Shaping a minibinder against ribosomal protein uL24

How does a small helical protein grip a surface where positive charges and polar groups sit among a few hydrophobic side chains? It has to cover the greasy spots while offering partners to the polar groups it takes out of water. That is the problem at this site on large ribosomal subunit protein uL24.

The target sequence is: MASRIKKGDQVIVIAGKDKGKQGEIIRIDGHRVVVSNVNIVKRHTKPNPQRGISGGLIDREAPIHVSNIQILNPMTGKGDRVGFKILDDGCKLRIFRSTGEVIGA

The starting binder, 83 residues long, is: HNLSPEERARIGAAFNRIVDRYDAALEPIIDRYEGQEDEELDELLELFPDFASAVNTFEDEGDLEGALRAQNEFIDAFRRFTQ

Predicted starting complex, target first:
């Protein structure tokens, strides 16, 4: 699962309380991911004036399970699976399985 | 045959209850496998979002057969994994 998705991928939440939201993967931790603007929670944050952090309850994205997301195919506007295309030199490219288009920047 | 908006909503709600049940059932499995690689788990974790997405498509477009097919495929895989 983690090898198919990468930090920076656009994803859509397909189940759970954030169903329908779209965002960019900020971080991947095994079978959990943090997605921008998804699963916002209040966390107690210690003050750190040297970093400009005043502390208190601060909104932050919390992890969600990878089973709640799919990569977003921009051509269809829907979630999709990641496939692979192997080039002549053995390099793998990630592709959208529904359309065959290359994923990424 | 086309479903009325009310029928589609009712059937969609039933599908979503099943999706929510299995989402909850997957949580302790995912936690148990934290830090581990497992090919059967990886397959299961791809089939579940396909099931949930097919239910979303049913709600948008009325594709009952697609939702039922995706549900059956996921549930069969889930049973094999937890057996």
């Amino acid at each position: 699962m983690a090898s198919r998705i990468k930090k920076g991928d656009q994803v859509i939440v397909i189940a759970g309380k954030d169903k329908g939201k779209q965002g960019e993967i900020i971080r991947i931790d095994g079978h959990r991911v943090v997605v921008s603007n998804v699963n916002i929670v209040k966390r107690h944050t210690k003050p750190n004036p040297q970093r400009g952090i005043s502390g208190g309850l601060i909104d932050r994205e919390a992890p969600i399970h990878v089973s709640n997301i799919q990569i977003l195919n921009p051509m269809t506007g829907k979630g999709d699976r990641v496939g692979f295309k192997i080039l002549d030199d053995g390099c793998k490219l990630r592709i959208f399985r529904s359309t065959g288009e290359v994923i990424g920047a | 045959h086309n479903l009325s908006p009310e029928e589609r909503a009712r059937i969609g709600a039933a599908f979503n209850r099943i999706v929510d049940r299995y989402d909850a059932a997957l949580e302790p499995i995912i936690d148990r496998y934290e830090g581990q690689e497992d090919e059967e788990l990886d397959e299961l974790l791809e089939l579940f979002p396909d099931f949930a997405s097919a239910v979303n498509t049913f709600e948008d477009e009325g594709d009952l057969e697609g939702a039922l097919r995706a549900q059956n495929e996921f549930i069969d895989a889930f049973r094999r994994f937890t057996q």

All structures and binding outcomes here are computer predictions, not measurements.

At the start, the binder's first helix meets target K19, H31, R32, H65 and N68. Its second lies across target I14, A15, V66, S67 and Q70, with acidic side chains reaching nearby arginines and lysines. Each variant makes two substitutions in the running best and is compared with it.

What happens with E27M and E34D? The pair is predicted to be neutral, and the starting design stays. In the first helix, methionine rests against target H65 as glutamate did, suggesting that this contact needs no charge. Loop residue 34 trades a glancing contact with target R32 for equally faint ones nearby.

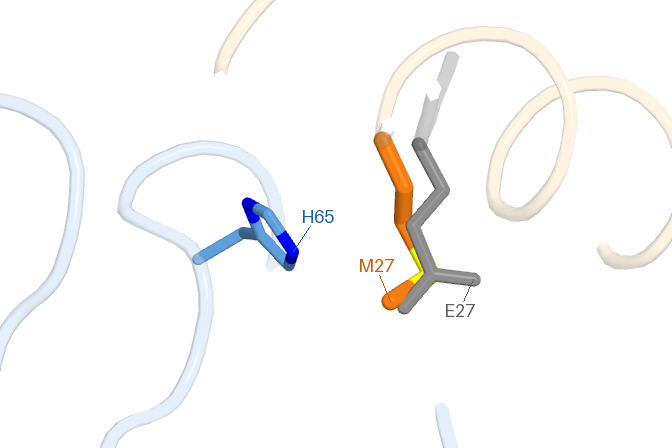
E27M beside target H65, with the old side chain gray, the new one orange and the target blue. The close-ups each come from a single predicted structure, whose polar contacts are dashed; the discussion ignores those that don't recur across predictions.

How do L47W and E61Q fare? They give a poorer predicted binder. On the second helix, L47 only grazes target R81, while E61 forms a salt bridge with target K78. The variant cannot be placed reliably, so either added bulk or lost charge could be responsible.

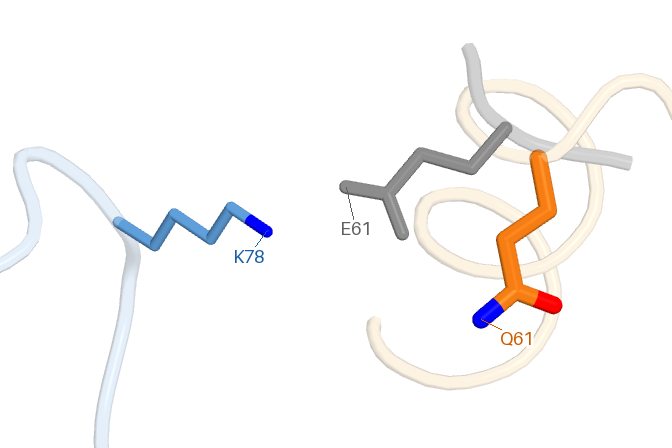
E61Q beside target K78.

What about P49A with S53A? This is predicted to be strongly beneficial and becomes the running best. A49 keeps proline's contacts with target I14 and Q70 but not S67, position 53 still only brushes the target, and binder E43 gains a salt bridge to target R81. Alanine suits a helix better than proline or serine, so either substitution may steady the second helix.

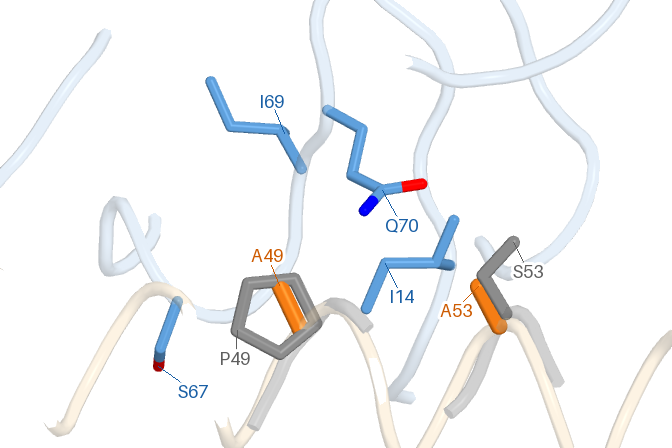
P49A and S53A with target I14, S67, I69 and Q70.

What follows from I30K and D50T? Predicted binding falls sharply, with no dependable pose. In the running best, I30 lies against target H31 and H65, while D50 hydrogen-bonds to target Q70 and pairs with R81. Both substitutions make the binder more positive, which probably suits this basic surface badly.

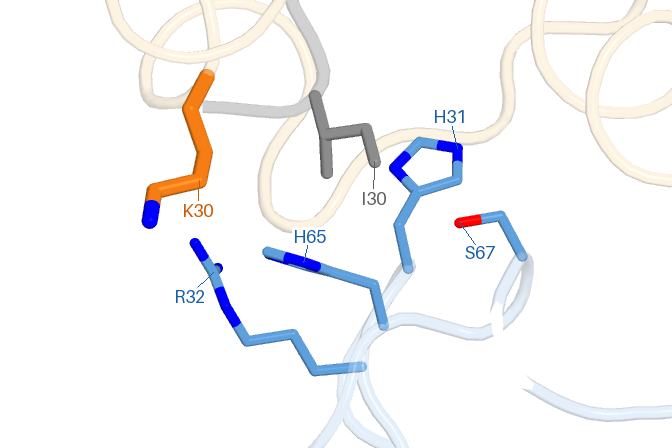
I30K, overlaid on the earlier pose, with target H31, R32, H65 and S67.

How does N56Y with E59Q compare? It is a far poorer predicted binder, and its placement is uncertain. N56 hydrogen-bonds to the backbone of target I14 and to target K19, which also pairs with binder E59. A bulky ring and a neutral amide plausibly cannot reproduce this compact network.

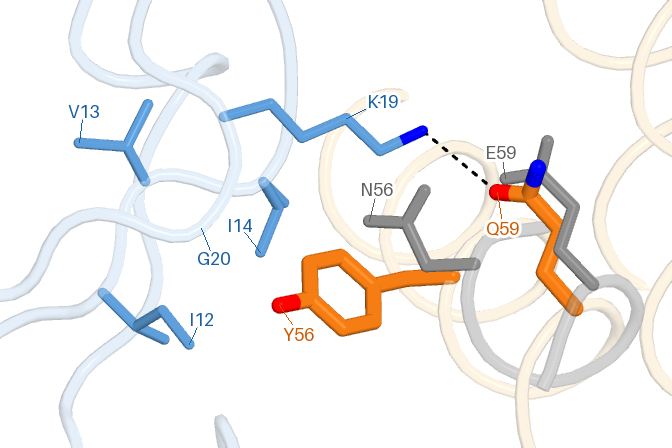
N56Y and E59Q with target I12, V13, I14, K19 and G20.

What do N16D and E43H do? They are predicted to be strongly deleterious, leaving no reliable pose. N16 only skims target K19 in the running best, whereas E43 pairs with target R81. Losing that salt bridge may outweigh any attraction from the new aspartate.

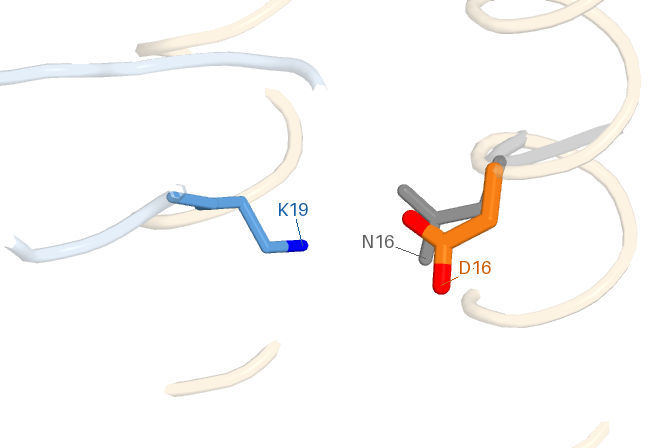
N16D, overlaid on the earlier pose, near target K19.

And N16R with E59D? The result is a much poorer predicted binder that cannot be confidently positioned. Arginine could repel target K19, and aspartate may be too short to keep the salt bridge that E59 makes with that lysine.

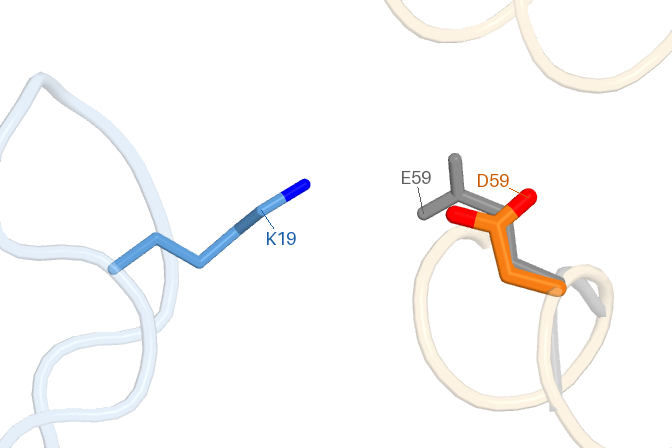
E59D, overlaid on the earlier pose, near target K19.

Where do I18E and L45F lead? They yield a far better predicted binder, and both are carried forward. Position 18 has no lasting target contact before or after. On the second helix, L45 touches target S67, while F45 also covers target H31 and V66. Binder Y33 and Q36 gain backbone hydrogen bonds to that histidine as binder I30 loses touch with it. The broader ring probably fills this patch better, though I18E may contribute indirectly.

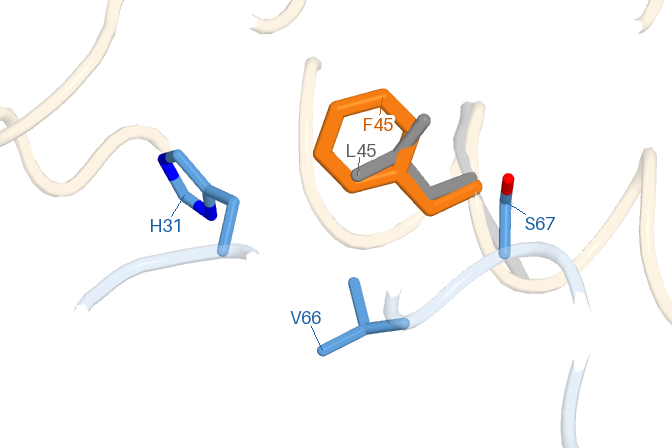
L45F with target H31, V66 and S67.

What comes of E27D and F45L? Together they are predicted to be highly deleterious. D27 adds a salt bridge to target R32 and a hydrogen bond to target H65, but leucine loses target V66, and the backbone bonds to target H31 disappear. This supports a role for the ring without isolating it.

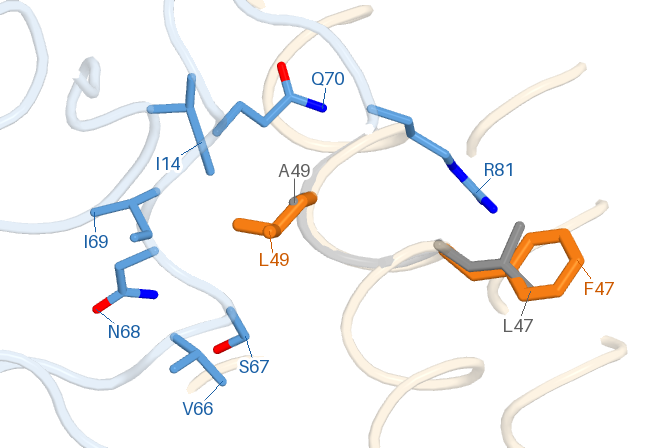
F45L with target H31, V66 and S67.

How do D31Q and D50E turn out? Predicted binding is much weaker. Q31 in the first helix gives up the salt bridge to target R32. E50 still hydrogen-bonds to target Q70 but merely rests against R81, so keeping a charge need not keep its salt bridge. The backbone bonds to target H31 are also lost.

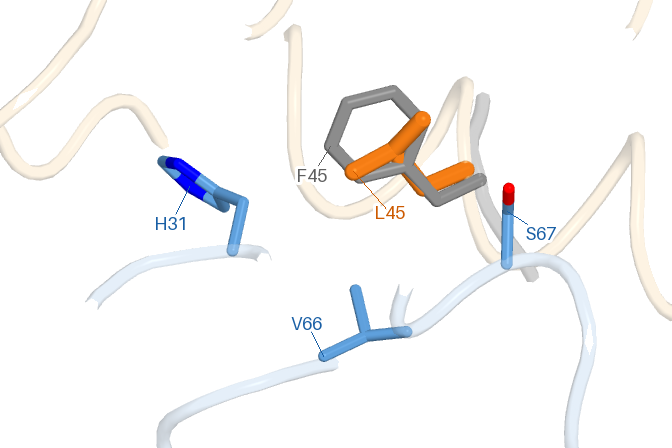
D47 is not altered in this view.



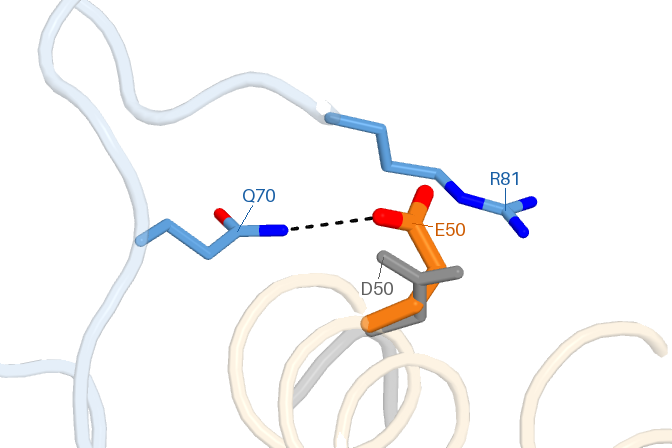
D50E with target Q70 and R81.

What is the effect of I30S with A49Y? It is predicted to be strongly deleterious, with no trustworthy pose. Serine offers target H65 less surface than isoleucine does, and tyrosine may not fit where A49 meets target I14 and Q70.

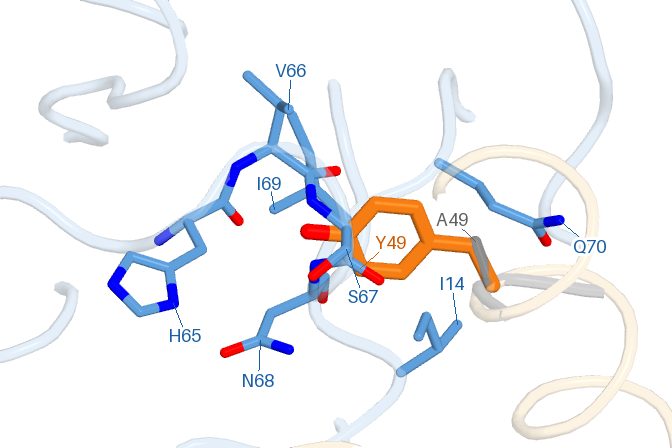
A49Y, overlaid on the earlier pose, with target residues including I14, S67 and Q70.

What if I30S comes with F48T? This is a far poorer predicted binder. S30 hydrogen-bonds to target H31 and H65, while T48 keeps target S67 but loses A15. The bond from binder D23 to target N68 goes, as do the backbone bonds to target H31. The new polar contacts apparently fail to compensate.

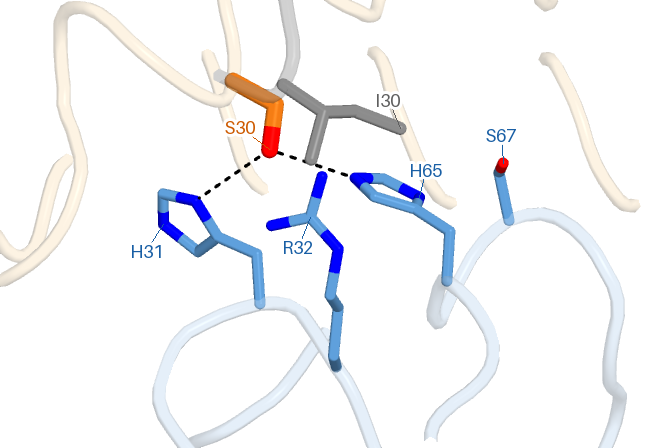
I30S with target H31, R32, H65 and S67.

How about Q36R and A49G? The pair is predicted to be very deleterious. R36 keeps the loop's backbone bond to target H31, but G49 hardly reaches target I14 and Q70, and binder Y33 and E43 lose their bonds to the target. Glycine may cost both packing and helix stability.

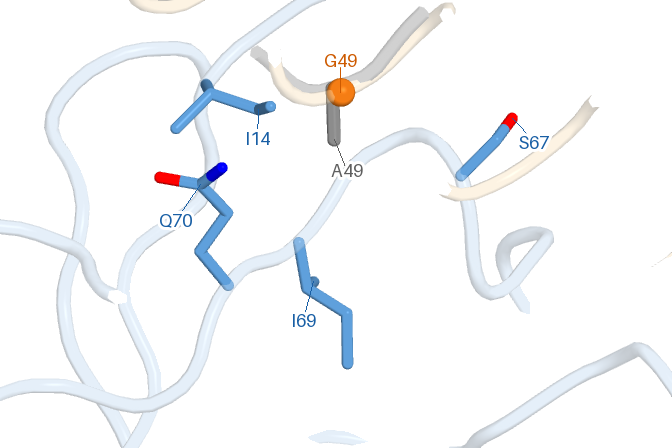
A49G with target I14, S67, I69 and Q70.

What do L41S and L47D bring? They make a much poorer predicted binder whose pose shifts. L41 lies against target H31 and L47 grazes target R81, but neither replacement holds a contact, and binder A49 leaves target I14. The leucines may help seat the second helix.

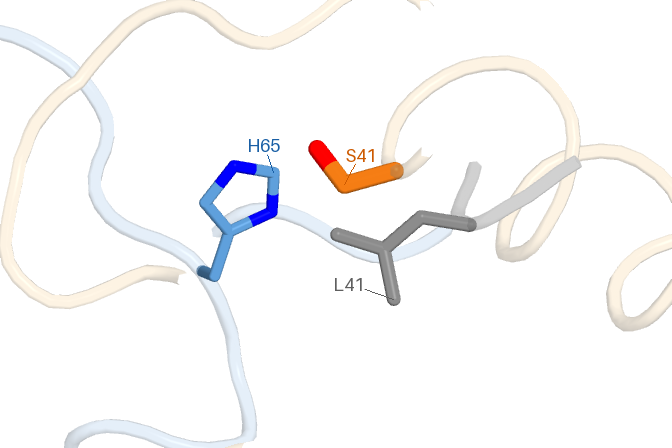
L41S near target H65, with the old binder overlaid on the new pose.

How does E34W with D42N perform? Predicted binding drops steeply, and the placement is unresolved. In the running best, E34 pairs with target R32 and D42 touches target M1. Removing two acids likely weakens attraction to this basic site.

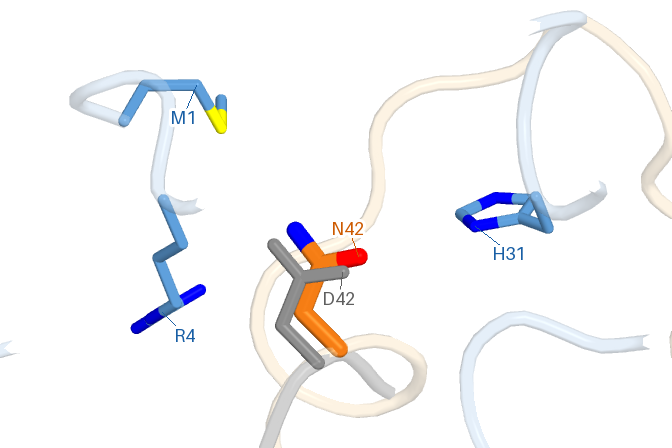
D42N with target M1, R4 and H31.

What results from D50Y and N56P? They are predicted to be severely deleterious. Y50 leans on target R81 without the salt bridge or the bond to target Q70. P56 loses the links to target I14 and K19 and may distort the helix.

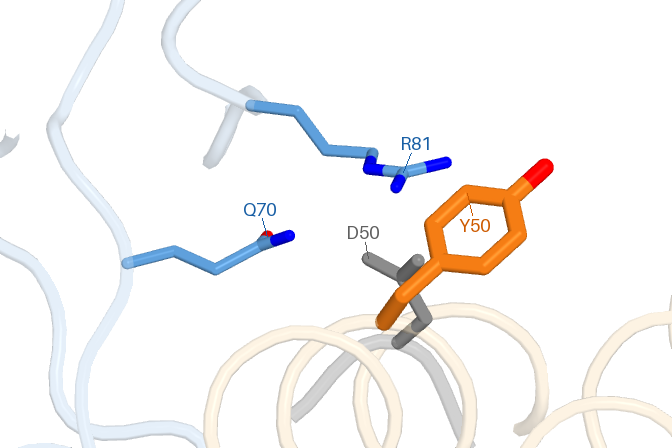
D50Y with target Q70 and R81.

The overall best carries I18E, L45F, P49A and S53A, and is a far better predicted binder than the start, with a confidently modelled interface. A correction applies to the account above: directly after I18E and L45F, and before E27D and F45L, comes the variant L47F with A49L. It is predicted to be strongly deleterious and has no reliable pose. L47 only grazes target R81, while A49 sits against target I14 and Q70, where leucine may be too large.

The sequence of the overall best is: HNLSPEERARIGAAFNREVDRYDAALEPIIDRYEGQEDEELDELFELFADFAAAVNTFEDEGDLEGALRAQNEFIDAFRRFTQ

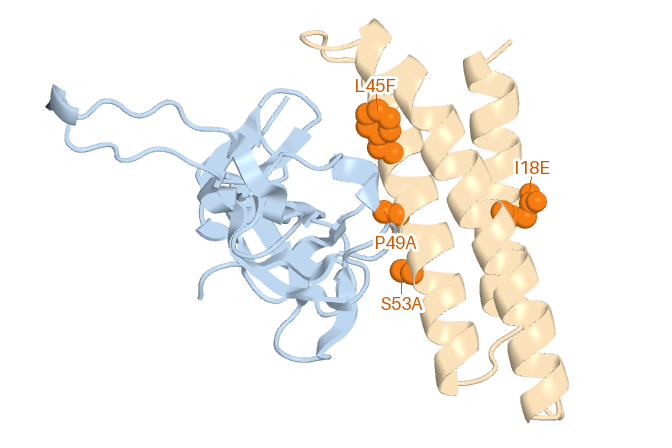
The final complex, with the target pale blue, the binder pale orange and the substituted side chains as orange spheres.

The predictions favor a second helix with aromatic rings at 45, over target H31, V66 and S67, and at 48, over target A15 and S67. Small alanines at 49, 52 and 53 cover target I14, while binder I30 and L41 give the target's histidines hydrophobic partners. Around these, they favor N56 bonding to target I14 and K19, and acids facing the target's positive charges: D31 and E34 for R32, E43, E46 and D50 for R81, E59 for K19, and E61 for K78. They disfavor bulk, glycine or proline at 49, smaller side chains at the hydrophobic contacts, and removing or resizing the paired acids. Because substitutions come in pairs, each single-position preference remains an inference.